The target is small ubiquitin-related modifier 1 from Danio rerio.

Target sequence: MSDTETKPSSDGGEKKDGEYIKLKVIGQDNSEIHFKVKMTTHLKKLKESYSQRQGVPVNSLRFLFEGQRITDNLTPKELGMEDEDVIEVYQEQTGG

Starting antibody Fv, with heavy chain (HC) and light chain (LC) each numbered sequentially: VH: QVQLQQSGPRLVRPSQTLSLTCAISGDSITSERLFWSWIRQSPSRGLEWLGRTKVYKRQKNYYAVSVKSRITVNPDTSRNQFTLQLNSVTPEDTALYYCARQLYERGTDDYFDYWGQGTLVTVSS VL: QSALTQPASVSGSPGQSITISCTGTSSDVGSYMIVSWYQQHPDKAPKVLLYDDSKRASGVSSRFSGSKSGNTASLTISGLQAEDQADYHCSSQLLPERNVFGGGTKLTVL

In silico complex, binder last:
């Protein structure tokens, strides 16, 4: 039951309140994967889906929005995200 | 060299609005990966983050829950500065107020890398 | 804003190493926090020392180091000097509307 993975990017429409937004997930190699998520949905499934596509454990990755770590129970609404916002993904604990 | 220069009144009466200005030199308020924050310090509460604005692309403002009903942070891109307005002040708002640049680099959390000189604001009759 | 707990004071002698702790007061805070550290001399604005738990800001001596284990971030100052006498603050952005500072630690160099 993964609504966030199956939605194609939609054309136009910056809708709020219960509708989906598009988030761009950008890895260290500058590859992009786009997700459609509801504003009130926990971002755990986005993190898991991205990690599965990359073939790595989810806990090996750091997900950041504007310098803030995205924990499993945060929602786009709590993070103040809008359509077309960017999530940056890095290896966790890449030592200094 | 980035500098943040604060200005504004140092005495404000209860129920009035506290207004402070932070002028930026050596950087642009519109630069990416930056927030522009207000932080205050008092003996009873220590350092307390109040709010910030991001200007790059689209303006977004974030405010601490404790002051959200009374605070506004306004960027002014033409003057390269941002202001704090705190409405309906009480003596509990007496504090040393700082503006700060809040930076996040690729792969890192954010932090406050440049601070203004501080403005002691007293709220009293 | 007492989501981050620091000791009120720490003391040490010149040449010693000392450690200042910053502990998240709940499991959510401690598990996910990423900490920055600030030094504040009397009558001065804070100055960033460390960010991302352990990265030194530009121009900061390697005598300052940071680590994080479980629910606690630590700032270690080695080779303590008189000039290190100051207040030290930890900070973390926990949510977009929730940046927190610890209560601060006064370091006295004896």
């Amino acid at each position: 039951m993964s609504d966030t993975e199956t939605k194609p990017s939609s054309d136009g429409g910056e809708k709020k309140d219960g509708e989906y937004i598009k988030l761009k997930v950008i890895g260290q190699d500058n590859s992009e994967i786009h997700f459609k998520v509801k504003m009130t949905t926990h971002l755990k499934k986005l993190k898991e889906s991205y990690s599965q596509r990359q073939g790595v454990p989810v806990n090996s990755l750091r997900f950041l929005f504007e310098g803030q770590r995205i924990t499993d129970n945060l929602t786009p609404k709590e993070l103040g995200m809008e359509d077309e916002d960017v999530i940056e993904v890095y290896q966790e604990q890449t030592g200094g | 060299q980035v500098q943040l220069q604060q200005s504004g009144p140092r005495l404000v009466r209860p129920s009035q609005t506290l207004s402070l200005t932070c002028a930026i030199s050596g950087d642009s308020i519109t630069s990416e990966r930056l927030f522009w924050s207000w932080i205050r310090q008092s003996p009873s509460r220590g350092l307390e983050w109040l709010g910030r604005t991001k200007v790059y692309k689209r303006q977004k403002n974030y405010y601490a829950v404790s002051v959200k009903s009374r605070i506004t942070v306004n960027p002014d891109t033409s003057r390269n500065q941002f202001t704090l307005q705190l409405n309906s002040v009480t003596p509990e708002d007496t504090a040393l107020y700082y503006c700060a640049r809040q930076l996040y680099e690729r792969g890192t959390d954010d932090y406050f890398d440049y601070w203004g000189q501080g403005t002691l604001v007293t709220v009293s009759s | 804003q007492s989501a981050l707990t620091q000791p009120a004071s720490v003391s040490g002698s010149p040449g010693q190493s000392i450690t200042i702790s910053c502990t998240g007061t709940s499991s959510d805070v401690g598990s996910y926090m990423i900490v920055s550290w600030y030094q504040q001399h009397p009558d001065k604005a804070p100055k960033v020392l460390l960010y991302d738990d352990s990265k030194r800001a530009s121009g900061v001596s390697s005598r300052f180091s940071g680590s994080k284990s479980g629910n606690t971030a630590s700032l270690t100052i080695s080779g303590l000097q008189a000039e290190d006498q100051a207040d030290y603050h930890c900070s973390s952005q926990l949510l977009p509307e929730r940046n927190v500072f610890g209560g601060g630690t006064k370091l006295t160099v004896l």

All structures and binding outcomes here are computed predictions, with no affinity measurements behind them.

The first mutant, HC Y104R, is predicted to weaken binding greatly relative to the starting design, which remains the reference. In CDR-H3, Tyr104 rests against target Glu66 and Gly67. Arginine might seem a good partner for the glutamate, but it cannot be placed reliably in the model. This loop probably suits a flat ring better than a flexible, charged chain.

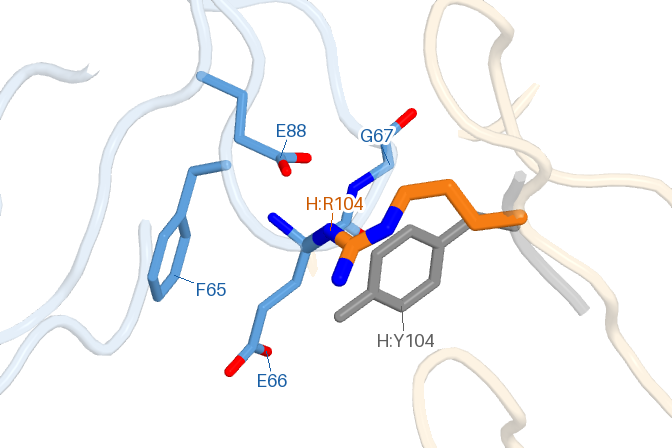
HC Y104R near target Phe65, Glu66, Gly67 and Glu88, with the old side chain gray, the new one orange and target residues blue. These views use one predicted model apiece and draw its polar contacts as dashes; the description keeps to bonds found in a majority of the models.

HC R106Y is predicted to be harmless but brings no gain, so it is not kept. Arginine and tyrosine both lie against target Tyr90 from this CDR-H3 position, suggesting that the contact depends more on surface than on charge.

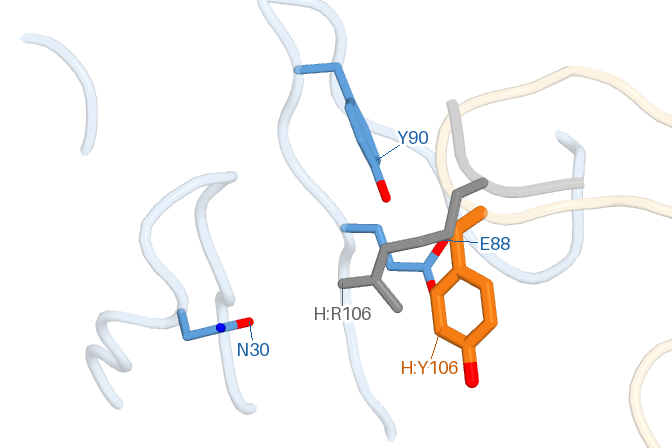
HC R106Y with target Asn30, Glu88 and Tyr90.

In CDR-L3, LC L95S is predicted to strengthen binding, and this mutant becomes the reference. Leucine sits against target Leu74, whereas serine only grazes that residue and target Gln68. Elsewhere, HC Tyr62 gains a hydrogen bond to the backbone of target Leu79, and the LC Tyr32 backbone gains one to target Arg69. Any benefit may come from these indirect adjustments.

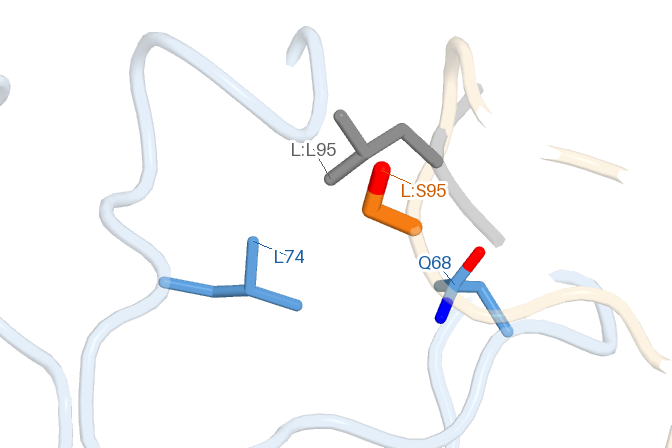
LC L95S with target Gln68 and Leu74.

LC S54K is predicted to leave binding unchanged and is set aside. This CDR-L2 serine brushes target Gln93, and lysine makes equally faint contact with target Thr94 and Gly96, forming no salt bridge.

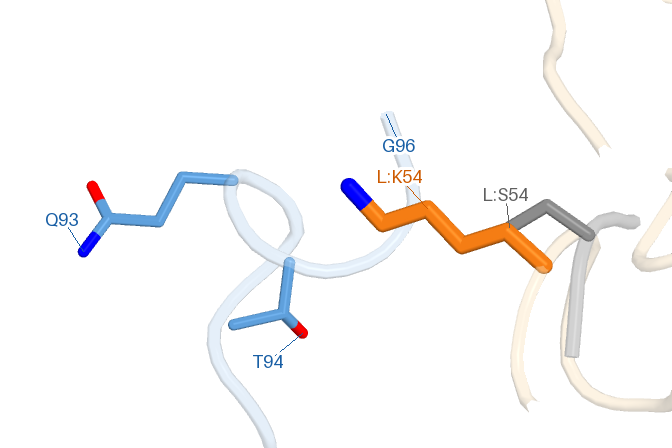
LC S54K beside target Gln93, Thr94 and Gly96.

The CDR-H1 mutation HC R33A is predicted to be harmful, so arginine stays. It forms a salt bridge with target Glu88, while alanine has no lasting contact. The cost could reflect the lost charge pair or the small, nonpolar replacement.

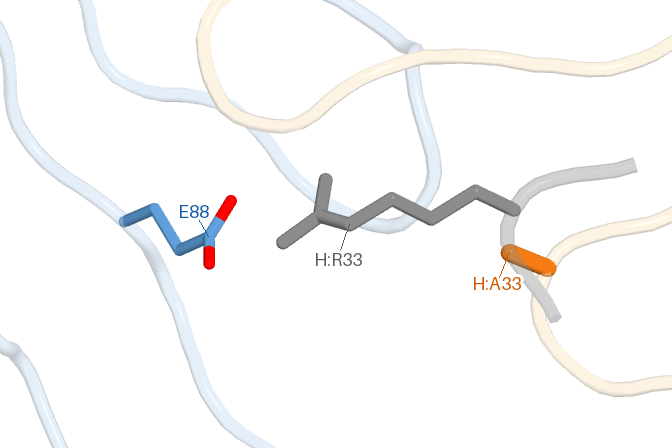
HC R33A with target Glu88.

Together, HC G107I and LC D53L are predicted to weaken binding sharply, and neither is retained. In CDR-H3, isoleucine keeps glycine's backbone hydrogen bond to target Arg62 and adds contact with target Tyr90, to which the HC Arg106 backbone now bonds. However, the backbone hydrogen bond between HC Asp110 and target Gly67 disappears. LC position 53 makes no stable contact in either form. Distortion of CDR-H3 is plausible, but the two mutations cannot be judged separately.

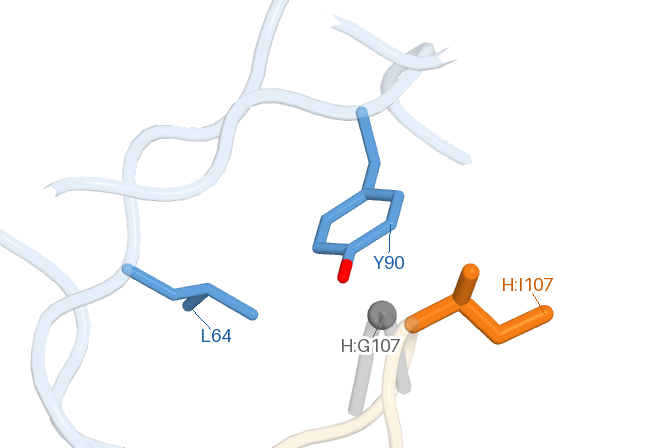
HC G107I with target Leu64 and Tyr90.

LC I34D, in CDR-L1, is predicted to be helpful and joins the reference. Isoleucine merely leans against target Arg62 and Arg69, whereas aspartate forms salt bridges with both. A carboxylate appears to match this basic patch better than a hydrocarbon does.

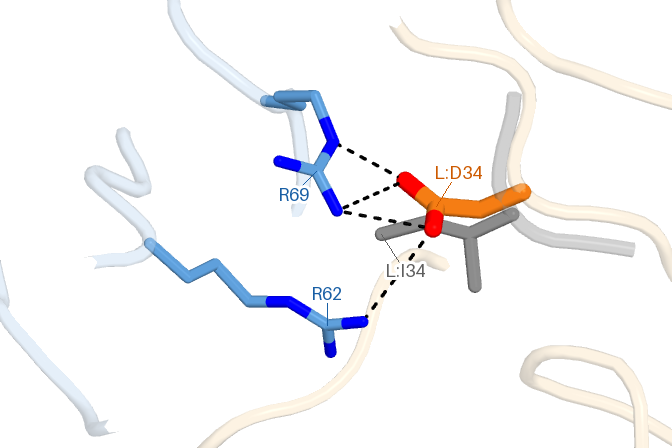
LC I34D with target Arg62 and Arg69.

The single mutation HC G107L is predicted to weaken binding and is dropped. Leucine reaches target Gln28 and Tyr90, and its backbone bonds to target Tyr90 in place of Arg62. Meanwhile, HC Lys60 loses its salt bridge to target Asp85, and LC Pro96 loses contact with target Gln68. Bulk at this glycine seems to buy local contact at the expense of the wider fit.

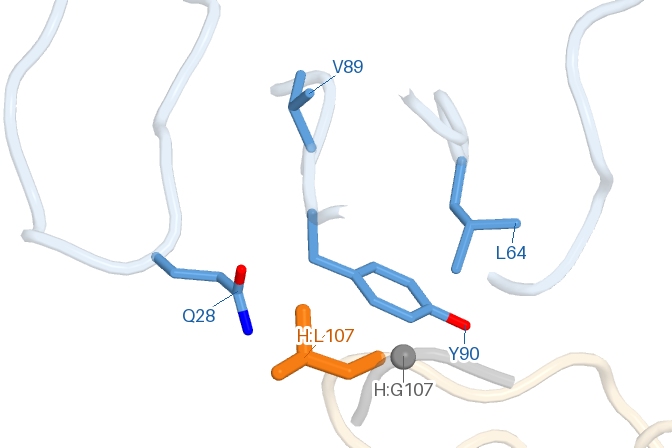
HC G107L among target Gln28, Leu64, Val89 and Tyr90.

HC R33N is predicted to be harmless, leaving the reference as it is. Like alanine, asparagine gives up the salt bridge to target Glu88 and makes no persistent contact. The bridge therefore seems dispensable, at least in this background. The contacts do not explain why the two replacements differ.

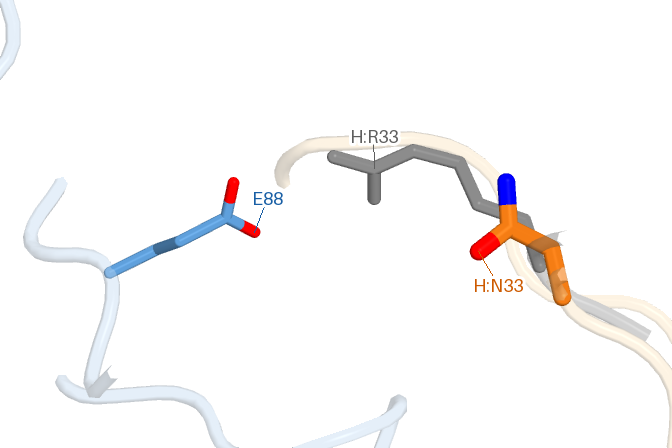
HC R33N with target Glu88.

At HC D110L, in CDR-H3, the prediction is for greatly strengthened binding, and the mutant becomes the reference. Leucine preserves the backbone-to-backbone hydrogen bond with target Gly67 and also packs against that residue. HC Arg58 gains a hydrogen bond to the backbone of target Gly80, although HC Phe35 loses contact with target Glu66 and HC Lys60 its bridge to target Asp85. Covering the glycine with a nonpolar group, while removing a negative charge near an acidic residue, may outweigh those losses.

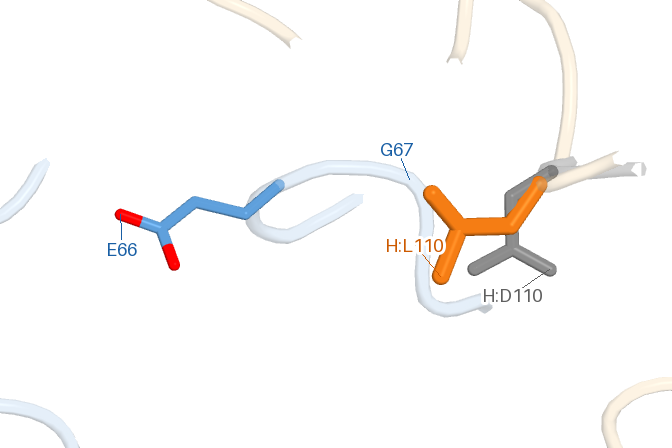
HC D110L with target Glu66 and Gly67.

The reversion LC S95L is predicted to be neutral, so serine stays. Leucine recovers its contact with target Leu74 to no evident advantage. The earlier preference for serine apparently depends on the surrounding sequence.

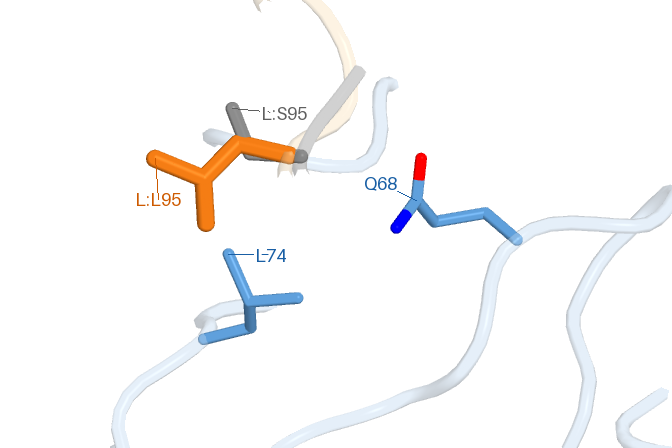
LC S95L with target Gln68 and Leu74.

Combining HC D109T with LC Q93L is predicted to be helpful, and both pass into the reference. In CDR-H3, threonine settles against target Gly67, which aspartate hardly reaches. In CDR-L3, leucine replaces a hydrogen bond to target Gln68 with side-chain packing. HC Phe35 also regains contact with target Glu66. Close, uncharged coverage seems to suit this loop, though neither mutation can be credited alone.

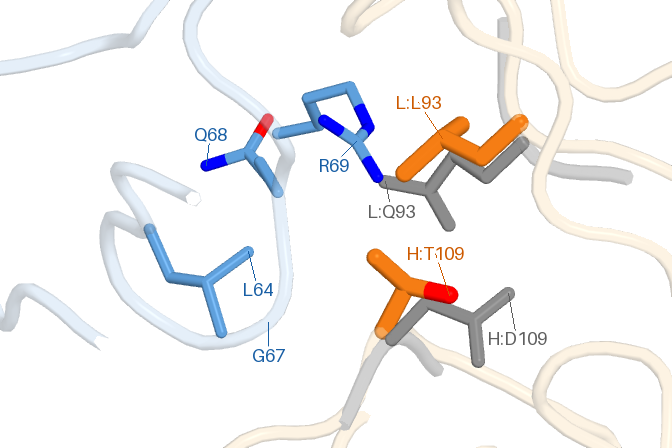
LC Q93L and HC D109T with target Leu64, Gly67, Gln68 and Arg69.

A mutant carrying HC T108A and LC L93P is predicted to bind about as well as the reference and is not adopted. Either residue at HC position 108 only skims target Arg62, Leu64 and Gly67. Proline exchanges leucine's packing against target Gln68 for a backbone hydrogen bond, and LC Ser67 picks up contact with target Gly96. These changes may offset one another.

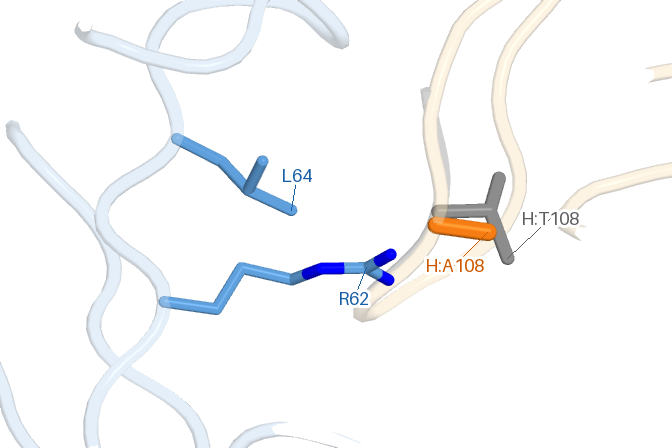
HC T108A with target Arg62 and Leu64.

In CDR-H2, HC K54Y is predicted to be harmless, without displacing the reference. Tyrosine still lies against target Glu66 but cannot form lysine's salt bridge. HC Arg33, Phe35 and Arg106 also lose their contacts with target Glu88, Glu66 and Tyr90, respectively. Why these losses cost so little is unclear from the contacts.

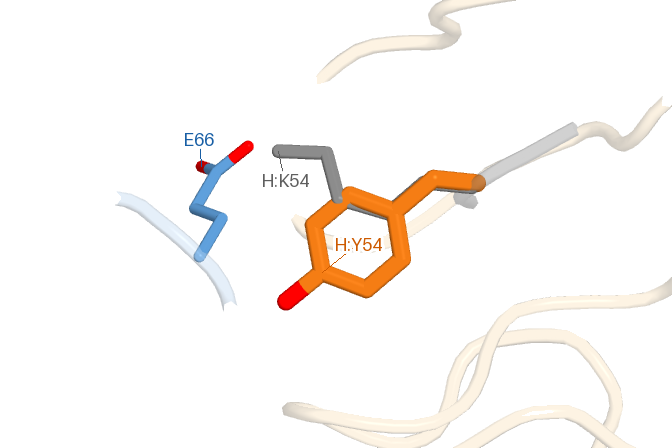
HC K54Y with target Glu66.

LC D52Q is predicted neither to strengthen nor to weaken binding, and aspartate is kept. Its salt bridge from CDR-L2 to target Arg62 gives way to glancing contacts with target Arg62 and Arg69, and LC Asp34 loses its own bridge to target Arg62. Charge pairing with this arginine may therefore contribute little.

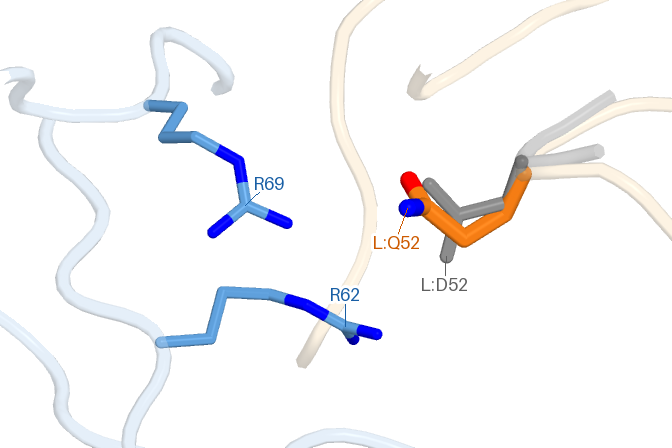
LC D52Q with target Arg62 and Arg69.

The pair HC T108S and LC E97L is predicted to be harmful and is discarded. Serine, like threonine, scarcely meets the target. In CDR-L3, leucine adds packing and a backbone hydrogen bond to target Gln68, where glutamate has no stable contact, and LC Ser67 reaches target Gly96. However, LC Pro96 loses contact with target Gln68 and Leu79, and LC Lys55 approaches the like-charged target Arg62. These shifts may explain the penalty, which cannot be assigned to either mutation.

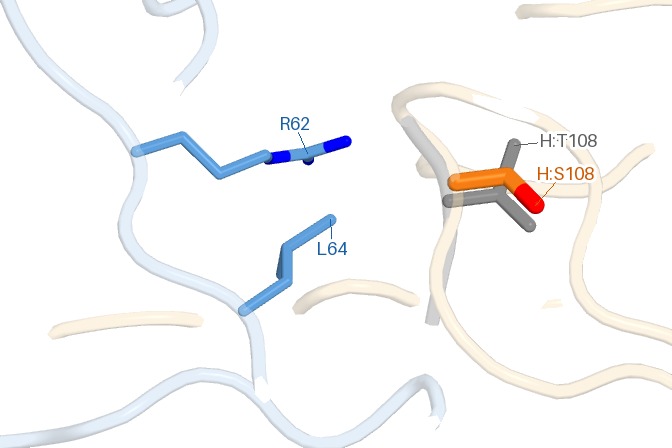
HC T108S with target Arg62 and Leu64.

The best design carries HC D109T and D110L with LC I34D, Q93L and L95S, and is predicted to bind far more strongly than the starting antibody, through a confidently modelled interface.

Final sequence: VH: QVQLQQSGPRLVRPSQTLSLTCAISGDSITSERLFWSWIRQSPSRGLEWLGRTKVYKRQKNYYAVSVKSRITVNPDTSRNQFTLQLNSVTPEDTALYYCARQLYERGTTLYFDYWGQGTLVTVSS VL: QSALTQPASVSGSPGQSITISCTGTSSDVGSYMDVSWYQQHPDKAPKVLLYDDSKRASGVSSRFSGSKSGNTASLTISGLQAEDQADYHCSSLLSPERNVFGGGTKLTVL

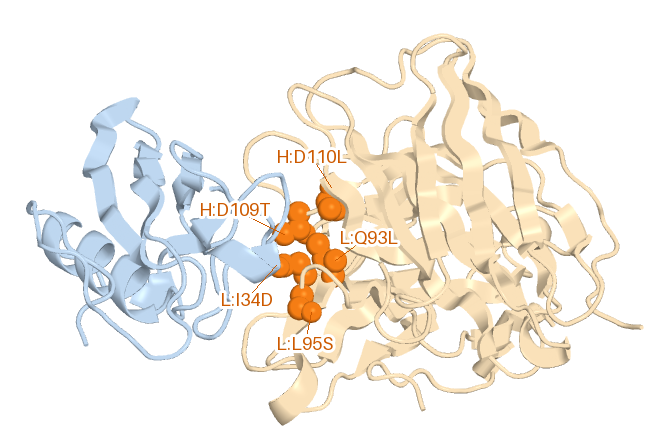
The final complex, with the target pale blue, the binder pale orange and side chains that differ from the start as orange spheres.

For this target, the predictions favor close coverage of its Glu66–Gly67–Gln68 loop by uncharged side chains: an aromatic ring at HC 104, leucine at HC 110, and threonine at HC 109 paired with leucine at LC 93. They also favor an acid at LC 34, facing target Arg62 and Arg69, and glycine at HC 107, whose backbone bonds to target Arg62 and Tyr90. HC Arg58 pairs with target Glu82 and Asp85, and LC Pro96 covers target Leu74 and Leu79, although neither position is tested by mutation.

HC 54 and 106 tolerate tyrosine and LC 52 tolerates glutamine, while serine at LC 95 does at least as well as leucine. The predictions argue against arginine at HC 104, bulky residues at HC 107, alanine at HC 33, and HC T108S combined with LC E97L. A new contact is best weighed against whatever it displaces across the rest of the interface.